Designing a minibinder against a Caudoviricetes minor tail protein

The target was a minor tail protein from Caudoviricetes, or possibly one domain of it.

Target sequence: MIGYHWSPADRHDSIRKHGLLVPTKHPKLVVPVTCSEGHRNPHISLGKTPSLAWALSAAMPWTPGGLWHLWEVWFQGQIPYRSTGTELQVRVDIPRRYFGLVAERTVNV

Starting binder: MIEIKQEPIPEEKREERVLAAQAVASKARRDGVKVPVTITINSDGSLTIRADGPGAFEKRLDLN

Computed backbone of the complex, before any changes:
């Protein structure tokens, strides 16, 4: 199972150091950029494709412009998840060894 | 209330774009957006997200 996550490029070092973190468990390390006014999900949201992940990250007007990184997550049967029609939801932090940087895009404002 | 509208698009892209519109709808619900939202699947394969009401916006999202 492979999942996808877009993040702003300025999160690169934090993601490499800490992994992908469940937002409600790490309020100081995870500052929401794709959700309304301080909303925090109790799970990591992954898209089933890069395009679906982008829809999840960039749909709202508060999403910042600039450089974004695409992370590919390799579950390897070791990361529990819930699959919906549109996304994978992971309620545990994803360690660095399960993902890699595979693409980037620039959002013009 | 969230409404999804669809312009004519190539059939081979339709399923993924419907899923993308549904992902946007799910995120709006989860984030607690309380104003009406219209998500249009445009003929070029992009999405237009329009929220009417307080904090109204319109955004075009390129999925390529």
């Amino acid at each position: 199972m492979i999942g996808y996550h877009w993040s702003p490029a300025d999160r690169h070092d934090s993601i490499r150091k800490h992994g992908l973190l469940v937002p409600t468990k790490h309020p100081k390390l995870v500052v929401p950029v794709t959700c309304s006014e301080g909303h925090r999900n109790p799970h990591i949201s992954l898209g089933k494709t890069p395009s679906l992940a982008w829809a999840l990250s960039a749909a709202m007007p508060w999403t910042p412009g600039g450089l974004w990184h695409l992370w590919e997550v390799w579950f390897q049967g070791q990361i529990p998840y819930r699959s919906t029609g549109t996304e994978l939801q992971v309620r545990v932090d994803i360690p660095r060894r399960y993902f890699g940087l595979v693409a980037e895009r620039t959002v013009n404002v | 209330m969230i409404e999804i509208k669809q312009e004519p698009i190539p059939e081979e892209k339709r399923e993924e774009r419907v899923l993308a519109a549904q992902a946007v709808a799910s995120k709006a619900r989860r984030d607690g957006v309380k104003v009406p939202v219209t998500i249009t699947i445009n003929s070029d394969g992009s999405l237009t997200i329009r929220a009417d009401g307080p904090g109204a916006f319109e955004k075009r999202l390129d999925l390529n």

All structures and outcomes described here are a model's predictions, and none was measured.

The first design changed the binder's Glu16 to Arg and Gln22 to Arg. Following these mutations, the binder was predicted to bind more weakly. Glu16, on the binder's helix, had hydrogen bonded to the target's Thr49, whereas arginine found no lasting partner. Position 22 only grazed the target's Thr86 either way, so the lost bond was the likelier cause. The starting binder remained the running best.

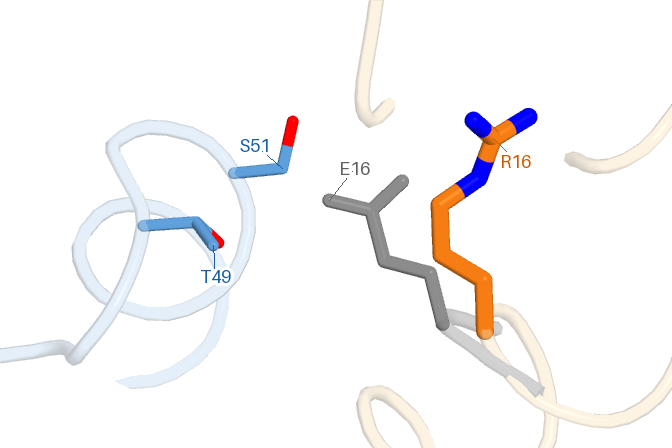
Glu16 to Arg near the target's Thr49 and Ser51, with the old side chain gray, the new one orange and target residues blue. These views use one predicted model apiece and draw its polar contacts as dashes; the text follows the consensus of the predictions, so the two can differ.

Mutating Lys27 to Tyr and Leu63 to Tyr rendered the binder far less potent in the prediction, and the model could not place it with confidence. Lys27 had lain against the target's Thr34 and Leu56 and hydrogen bonded to the Thr34 backbone. Leu63, in the binder's tail, had rested on the target's Ala55. Without a trustworthy structure, neither tyrosine could be singled out, and both were dropped.

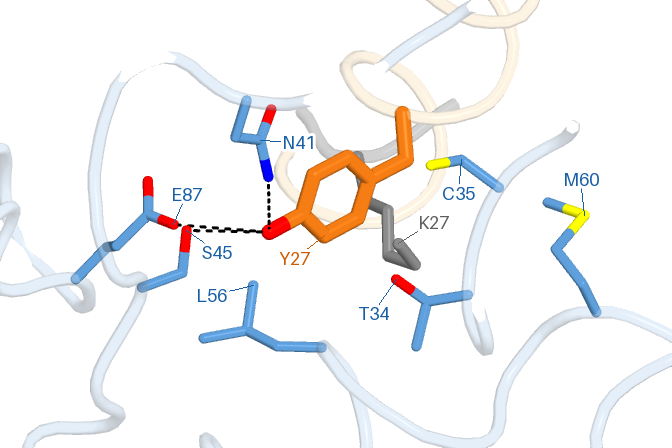
Lys27 to Tyr among target residues including Thr34, Ser45 and Leu56.

Our model estimated that Phe57 to Lys with Lys59 to Leu, both on the binder's last strand, diminished binding. The new lysine still lay on the target's Pro61, as phenylalanine had. Leu59 packed against the target's Ala59, Met60 and Pro61, but lacked the amino group that had hydrogen bonded to the backbone of Ala58 and Met60. The added packing apparently did not make up for what was lost, and the pair was discarded.

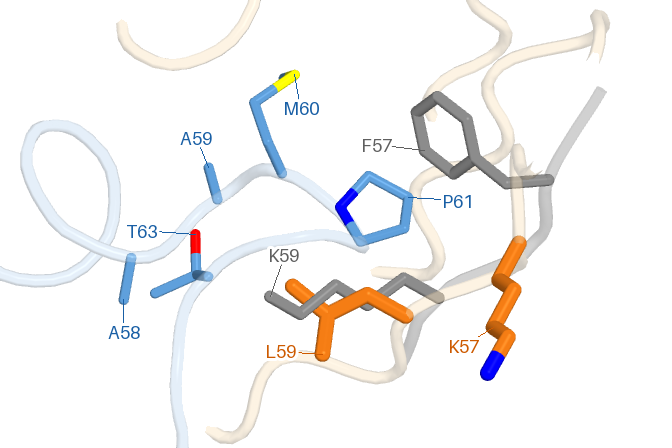
Lys59 to Leu and Phe57 to Lys beside the target's Ala58, Ala59, Met60 and Pro61.

Following Arg30 to Tyr and Asp31 to Tyr, at the end of the helix, the binder was expected to bind more strongly. Position 30 traded a salt bridge with the target's Glu87 for packing on His39. Position 31 left the target's Cys35 and Ser36 for Met60 and Trp62, whose nonpolar surfaces suit an aromatic ring. Burying these surfaces probably outweighed the lost polar contacts, though the credit belonged to the pair. This design became the running best.

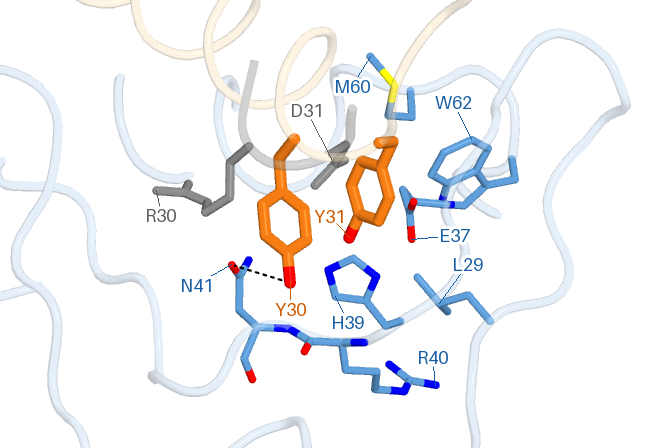
Asp31 to Tyr and Arg30 to Tyr near the target's His39, Met60 and Trp62.

With both tyrosines carried forward, Glu16 to Pro and Leu61 to Phe made the binder much less potent in the model. Proline lost the contacts with the target's Thr49 and Leu52, and it also tends to distort helices. Leu61 had fitted against the target's Trp54, Ala55 and Ala58, while phenylalanine met Ala58 and Ala59 instead, perhaps too bulky for the original spot. Neither mutation was kept.

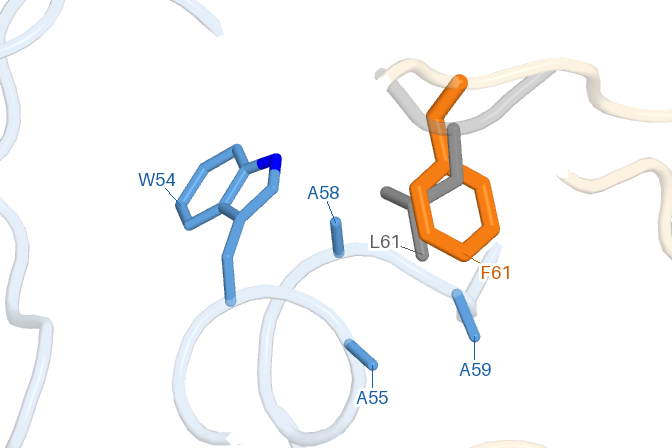
Leu61 to Phe beside the target's Trp54, Ala55, Ala58 and Ala59.

The model estimated that Arg17 to Phe with Gly55 to Arg sharply diminished binding. The contacts explained little. Arg17 had only brushed the target's Ser51, and Gly55 and both replacements had no persistent partner. Loop glycines often adopt backbone angles that other residues resist, so the cost may have lain in the binder's own fold. The running best stood.

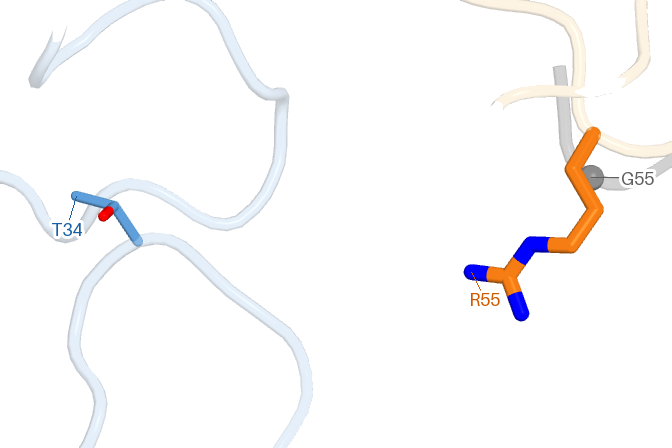
Gly55 to Arg, shown with the target's Thr34.

After Leu19 to Asp and Ala20 to Phe, predicted binding was much weaker, and the model found no reliable placement for the binder. Both original helix residues had lightly touched the target's Leu52, with Leu19 also near Gly85 and Thr86, and Ala20 near Ala55. A charge and a large ring may have been hard to accommodate so close to this surface. Both were set aside.

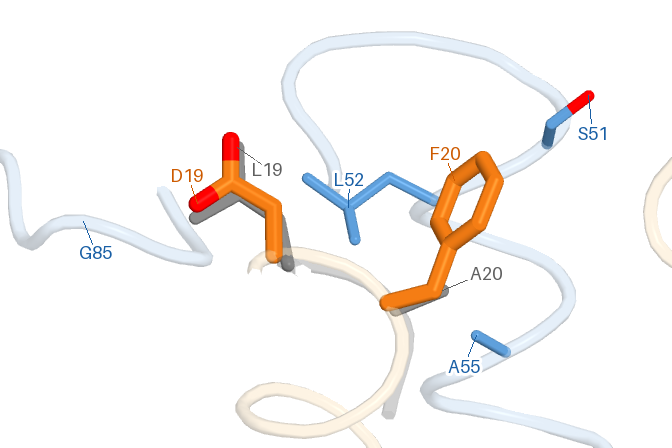
Ala20 to Phe and Leu19 to Asp near the target's Ser51, Leu52, Ala55 and Gly85.

Val24 to Ile together with Gly32 to Asn left the binder less potent, according to the model. Isoleucine kept valine's contact with the target's Ala59 and added Ala55, while Asn32 lost glycine's faint touch on the target's Thr34 and Ser36. These contacts gave no clear reason for the decline, though crowding or a strained binder loop was possible. The running best was unchanged.

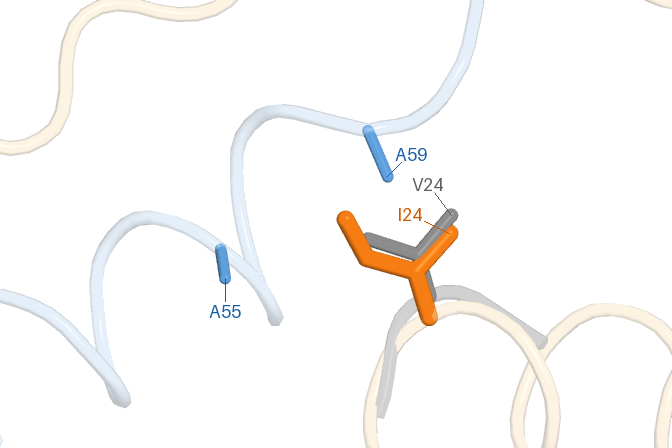
Val24 to Ile facing the target's Ala55 and Ala59.

Our model estimated that Glu16 to Ile with Val33 to Ala greatly reduced binding. Isoleucine still packed on the target's Leu52 but could not hydrogen bond to Thr49, a bond that arginine and proline had also lost. Ala33 gave up valine's slight contact with the target's Met60, and the binder's Tyr31 came off Trp62. Either loss could have mattered, and the design was dropped.

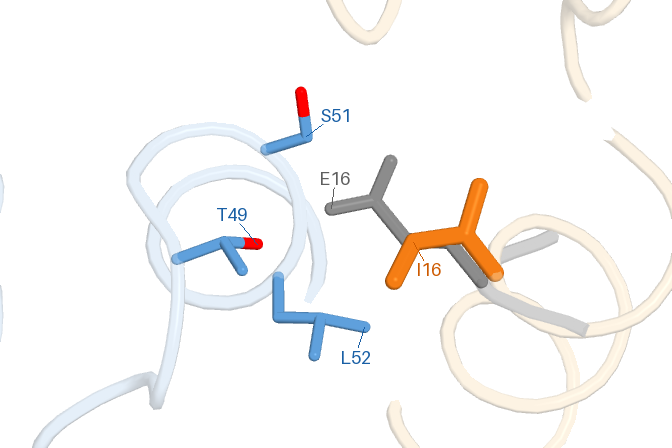
Glu16 to Ile near the target's Thr49, Ser51 and Leu52.

Following Arg17 to Lys and Val24 to Leu, the binder was predicted to bind far more weakly. The contacts hardly accounted for this, since Lys17 lost only a glancing touch on the target's Ser51, and Leu24 packed on Ala59 as valine had. Taken with the isoleucine design, it suggested limited room at position 24, although neither substitution was tested alone. These mutations were not kept.

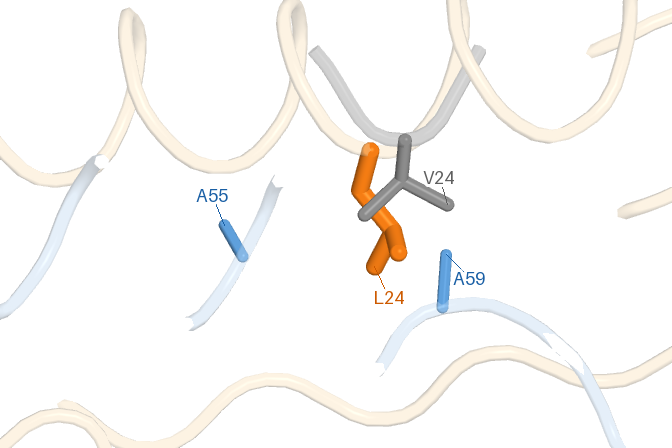
Val24 to Leu facing the target's Ala55 and Ala59.

Ala28 to Leu and Leu63 to Phe rendered the binder more potent in the prediction. Alanine had scarcely reached the target's Met60, whereas leucine packed against it. In the tail, Phe63 lay on the target's Ser51, Trp54 and Ala55, adding an aromatic neighbor that Leu63 had not engaged. Elsewhere, the binder's Lys27 settled on the target's Ser45 and Tyr30 on Pro42, while Lys59 lost its bonds to the target backbone. Fuller nonpolar packing probably drove the gain, and this design, with both tyrosines retained, became the running best.

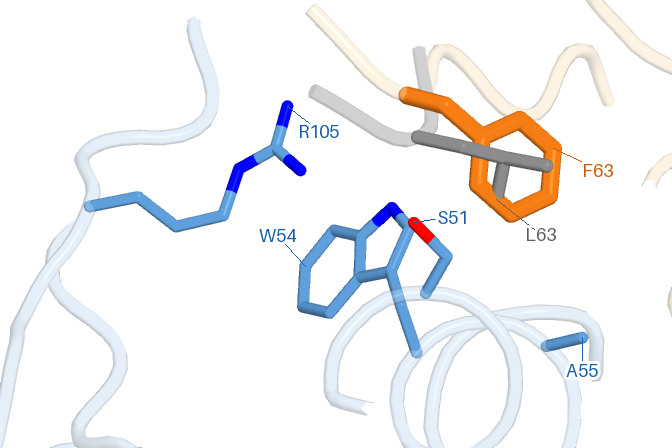
Leu63 to Phe beside the target's Ser51, Trp54, Ala55 and Arg105.

The model estimated that Tyr31 to Leu with Pro54 to Lys, made on this new running best, greatly diminished binding. Leucine still met the target's Met60 and Trp62 but exchanged Pro27 for Cys35. Lys54 lost proline's light contact with the target's Val30 and Val31, and the binder's Lys27 slipped off Ser45 and Leu56. The broad ring may have helped seat the helix, though removing a loop proline could also have hurt. Both mutations were discarded.

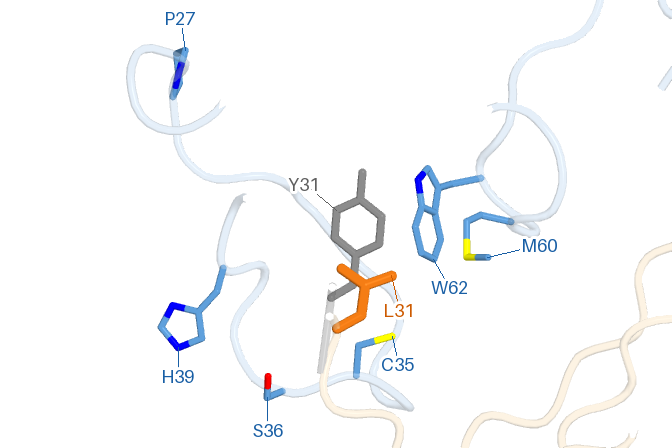
Tyr31 to Leu among target residues including Pro27, Cys35, Met60 and Trp62.

With Phe57 to Val and Lys59 to Tyr, the binder was expected to bind much more weakly. Valine hardly reached the target's Pro61, on which phenylalanine had rested. Tyr59 packed along the target's Ala59, Met60 and Pro61 and bonded to the Ala59 backbone, but lost lysine's hydrogen bond to Thr63. On the binder's helix, Ser26 and Lys27 also lost their bonds to the target's Glu87 and Ser45. Local gains seemed to come at a wider cost, and the running best held.

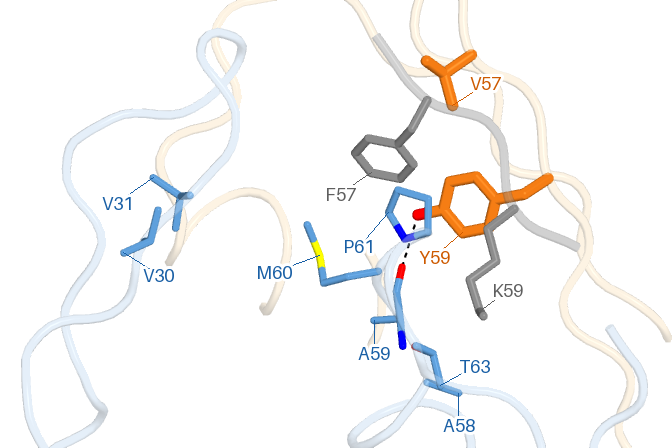
Lys59 to Tyr and Phe57 to Val near the target's Ala59, Met60, Pro61 and Thr63.

Gln22 to Lys and Tyr30 to Arg made the binder far less potent in the model. Position 22 still only skimmed the target's Thr86. Arg30 restored the salt bridge to the target's Glu87 and bonded to Ser45, while the binder's Ser26 and Lys27 lost those same partners. Gone too were tyrosine's packing on the target's Gly38, Pro42 and His43 and its hydrogen bonds in that region. Arginine apparently competed with its neighbors while vacating a useful site, and the pair was dropped.

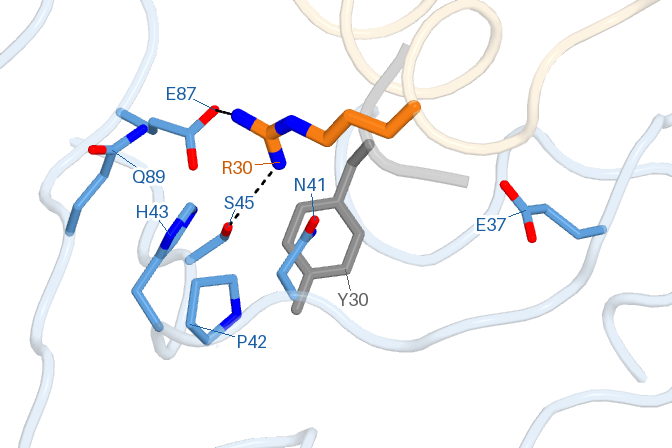
Tyr30 to Arg among target residues including Pro42, His43, Ser45 and Glu87.

Our model estimated that Gln22 to Thr with Lys59 to Glu sharply reduced binding. Threonine made firmer contact with the target's Thr86, but Glu59 left Ala59 and Thr63 and only grazed Pro61. The binder's Lys27 again lost the target's Ser45. A carboxylate is a poor partner for the backbone carbonyls of the loop around Ala59, which may explain why glutamate withdrew. The running best stayed.

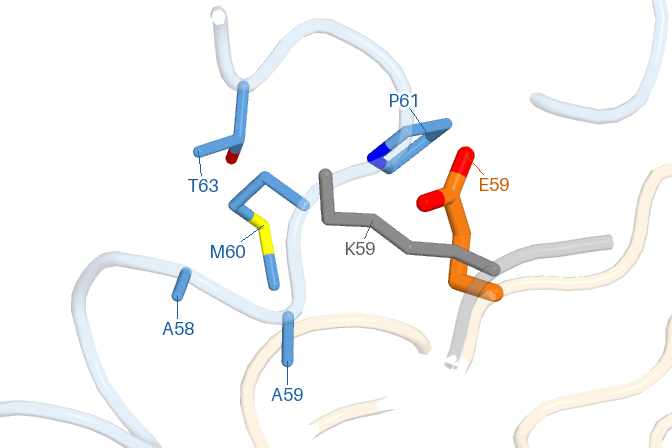
Lys59 to Glu beside the target's loop from Ala58 to Thr63.

Following Tyr31 to Arg and Lys34 to Glu, predicted binding was far weaker. The binder shifted on the target. Arg31 kept the target's Met60 and bonded to the His39 backbone, but lost Pro27 and Trp62. Glu34, replacing a lysine that had hardly touched the target, paired backbones with Thr34 and packed on Ser36. The new contacts seemingly could not replace the tyrosine's packing and the bonds from Ser26 and Lys27 that the binder also lost. Neither mutation was retained.

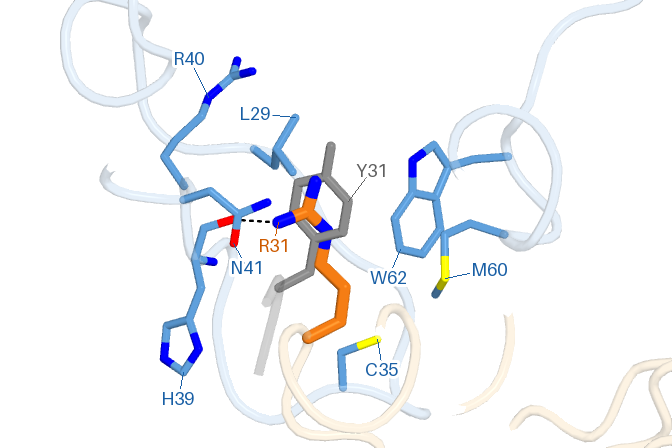
Tyr31 to Arg near the target's His39, Met60 and Trp62.

Lys34 to Arg and Lys59 to Arg rendered the binder neither noticeably more nor less potent in the prediction. Arg34 had no stable target contact. Arg59 packed on the target's Ala59 and Thr63, and swapped lysine's hydrogen bond to Thr63 for bonds to the backbone of Ala58 and Met60. A long, positively charged hydrogen bond donor appeared to suit this loop in either form. The running best was kept.

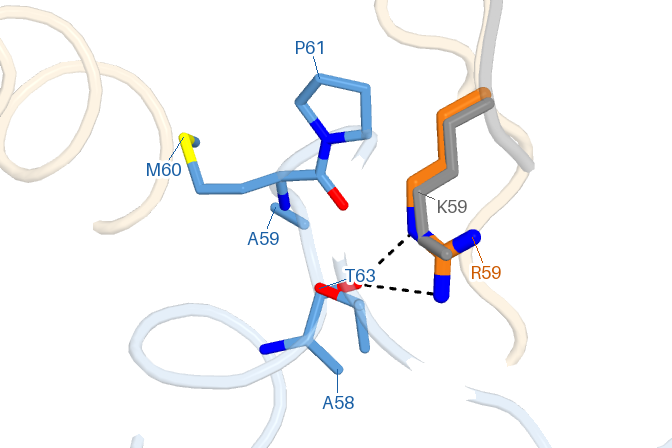
Lys59 to Arg beside the target's Ala58, Ala59, Met60 and Thr63.

The best design overall carried Ala28 to Leu, Arg30 to Tyr, Asp31 to Tyr and Leu63 to Phe. It was predicted to bind far better than the starting binder, with a confidently modelled interface.

Final binder: MIEIKQEPIPEEKREERVLAAQAVASKLRYYGVKVPVTITINSDGSLTIRADGPGAFEKRLDFN

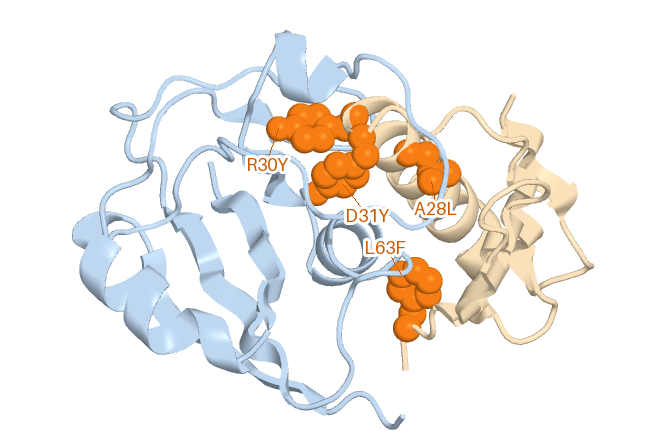
The final complex, with the target pale blue, the binder pale orange and the side chains that differ from the start as orange spheres.

The predictions favored large, mostly aromatic side chains at the end of the binder's helix and in its tail. Tyr30 covered the target's Gly38, Pro42 and His43, Tyr31 covered Pro27, Met60 and Trp62, and Leu28 also packed on Met60. Phe63 and Leu61 shared the target's Trp54 and Ala55, while Phe57 rested on Pro61. In the middle of the helix, the model preferred the small Ala20, Ala23 and Val24, facing the target's stretch from Leu52 to Ala59.

Polar contacts framed this packing. The favored binder had Glu16 bonding to the target's Ser51 (Thr49 in earlier designs), Ser26 to Glu87 and Lys27 to Ser45, with the tail's backbone bonding to Trp54 and Arg105. At position 59, lysine or arginine suited the target's loop.

Because mutations came in pairs, single positions were hard to judge. Still, the predictions argued against replacing Glu16 or either tyrosine, enlarging positions 20, 24 or 61, removing the positive charge at 59, and changing the binder's loop glycines or Pro54.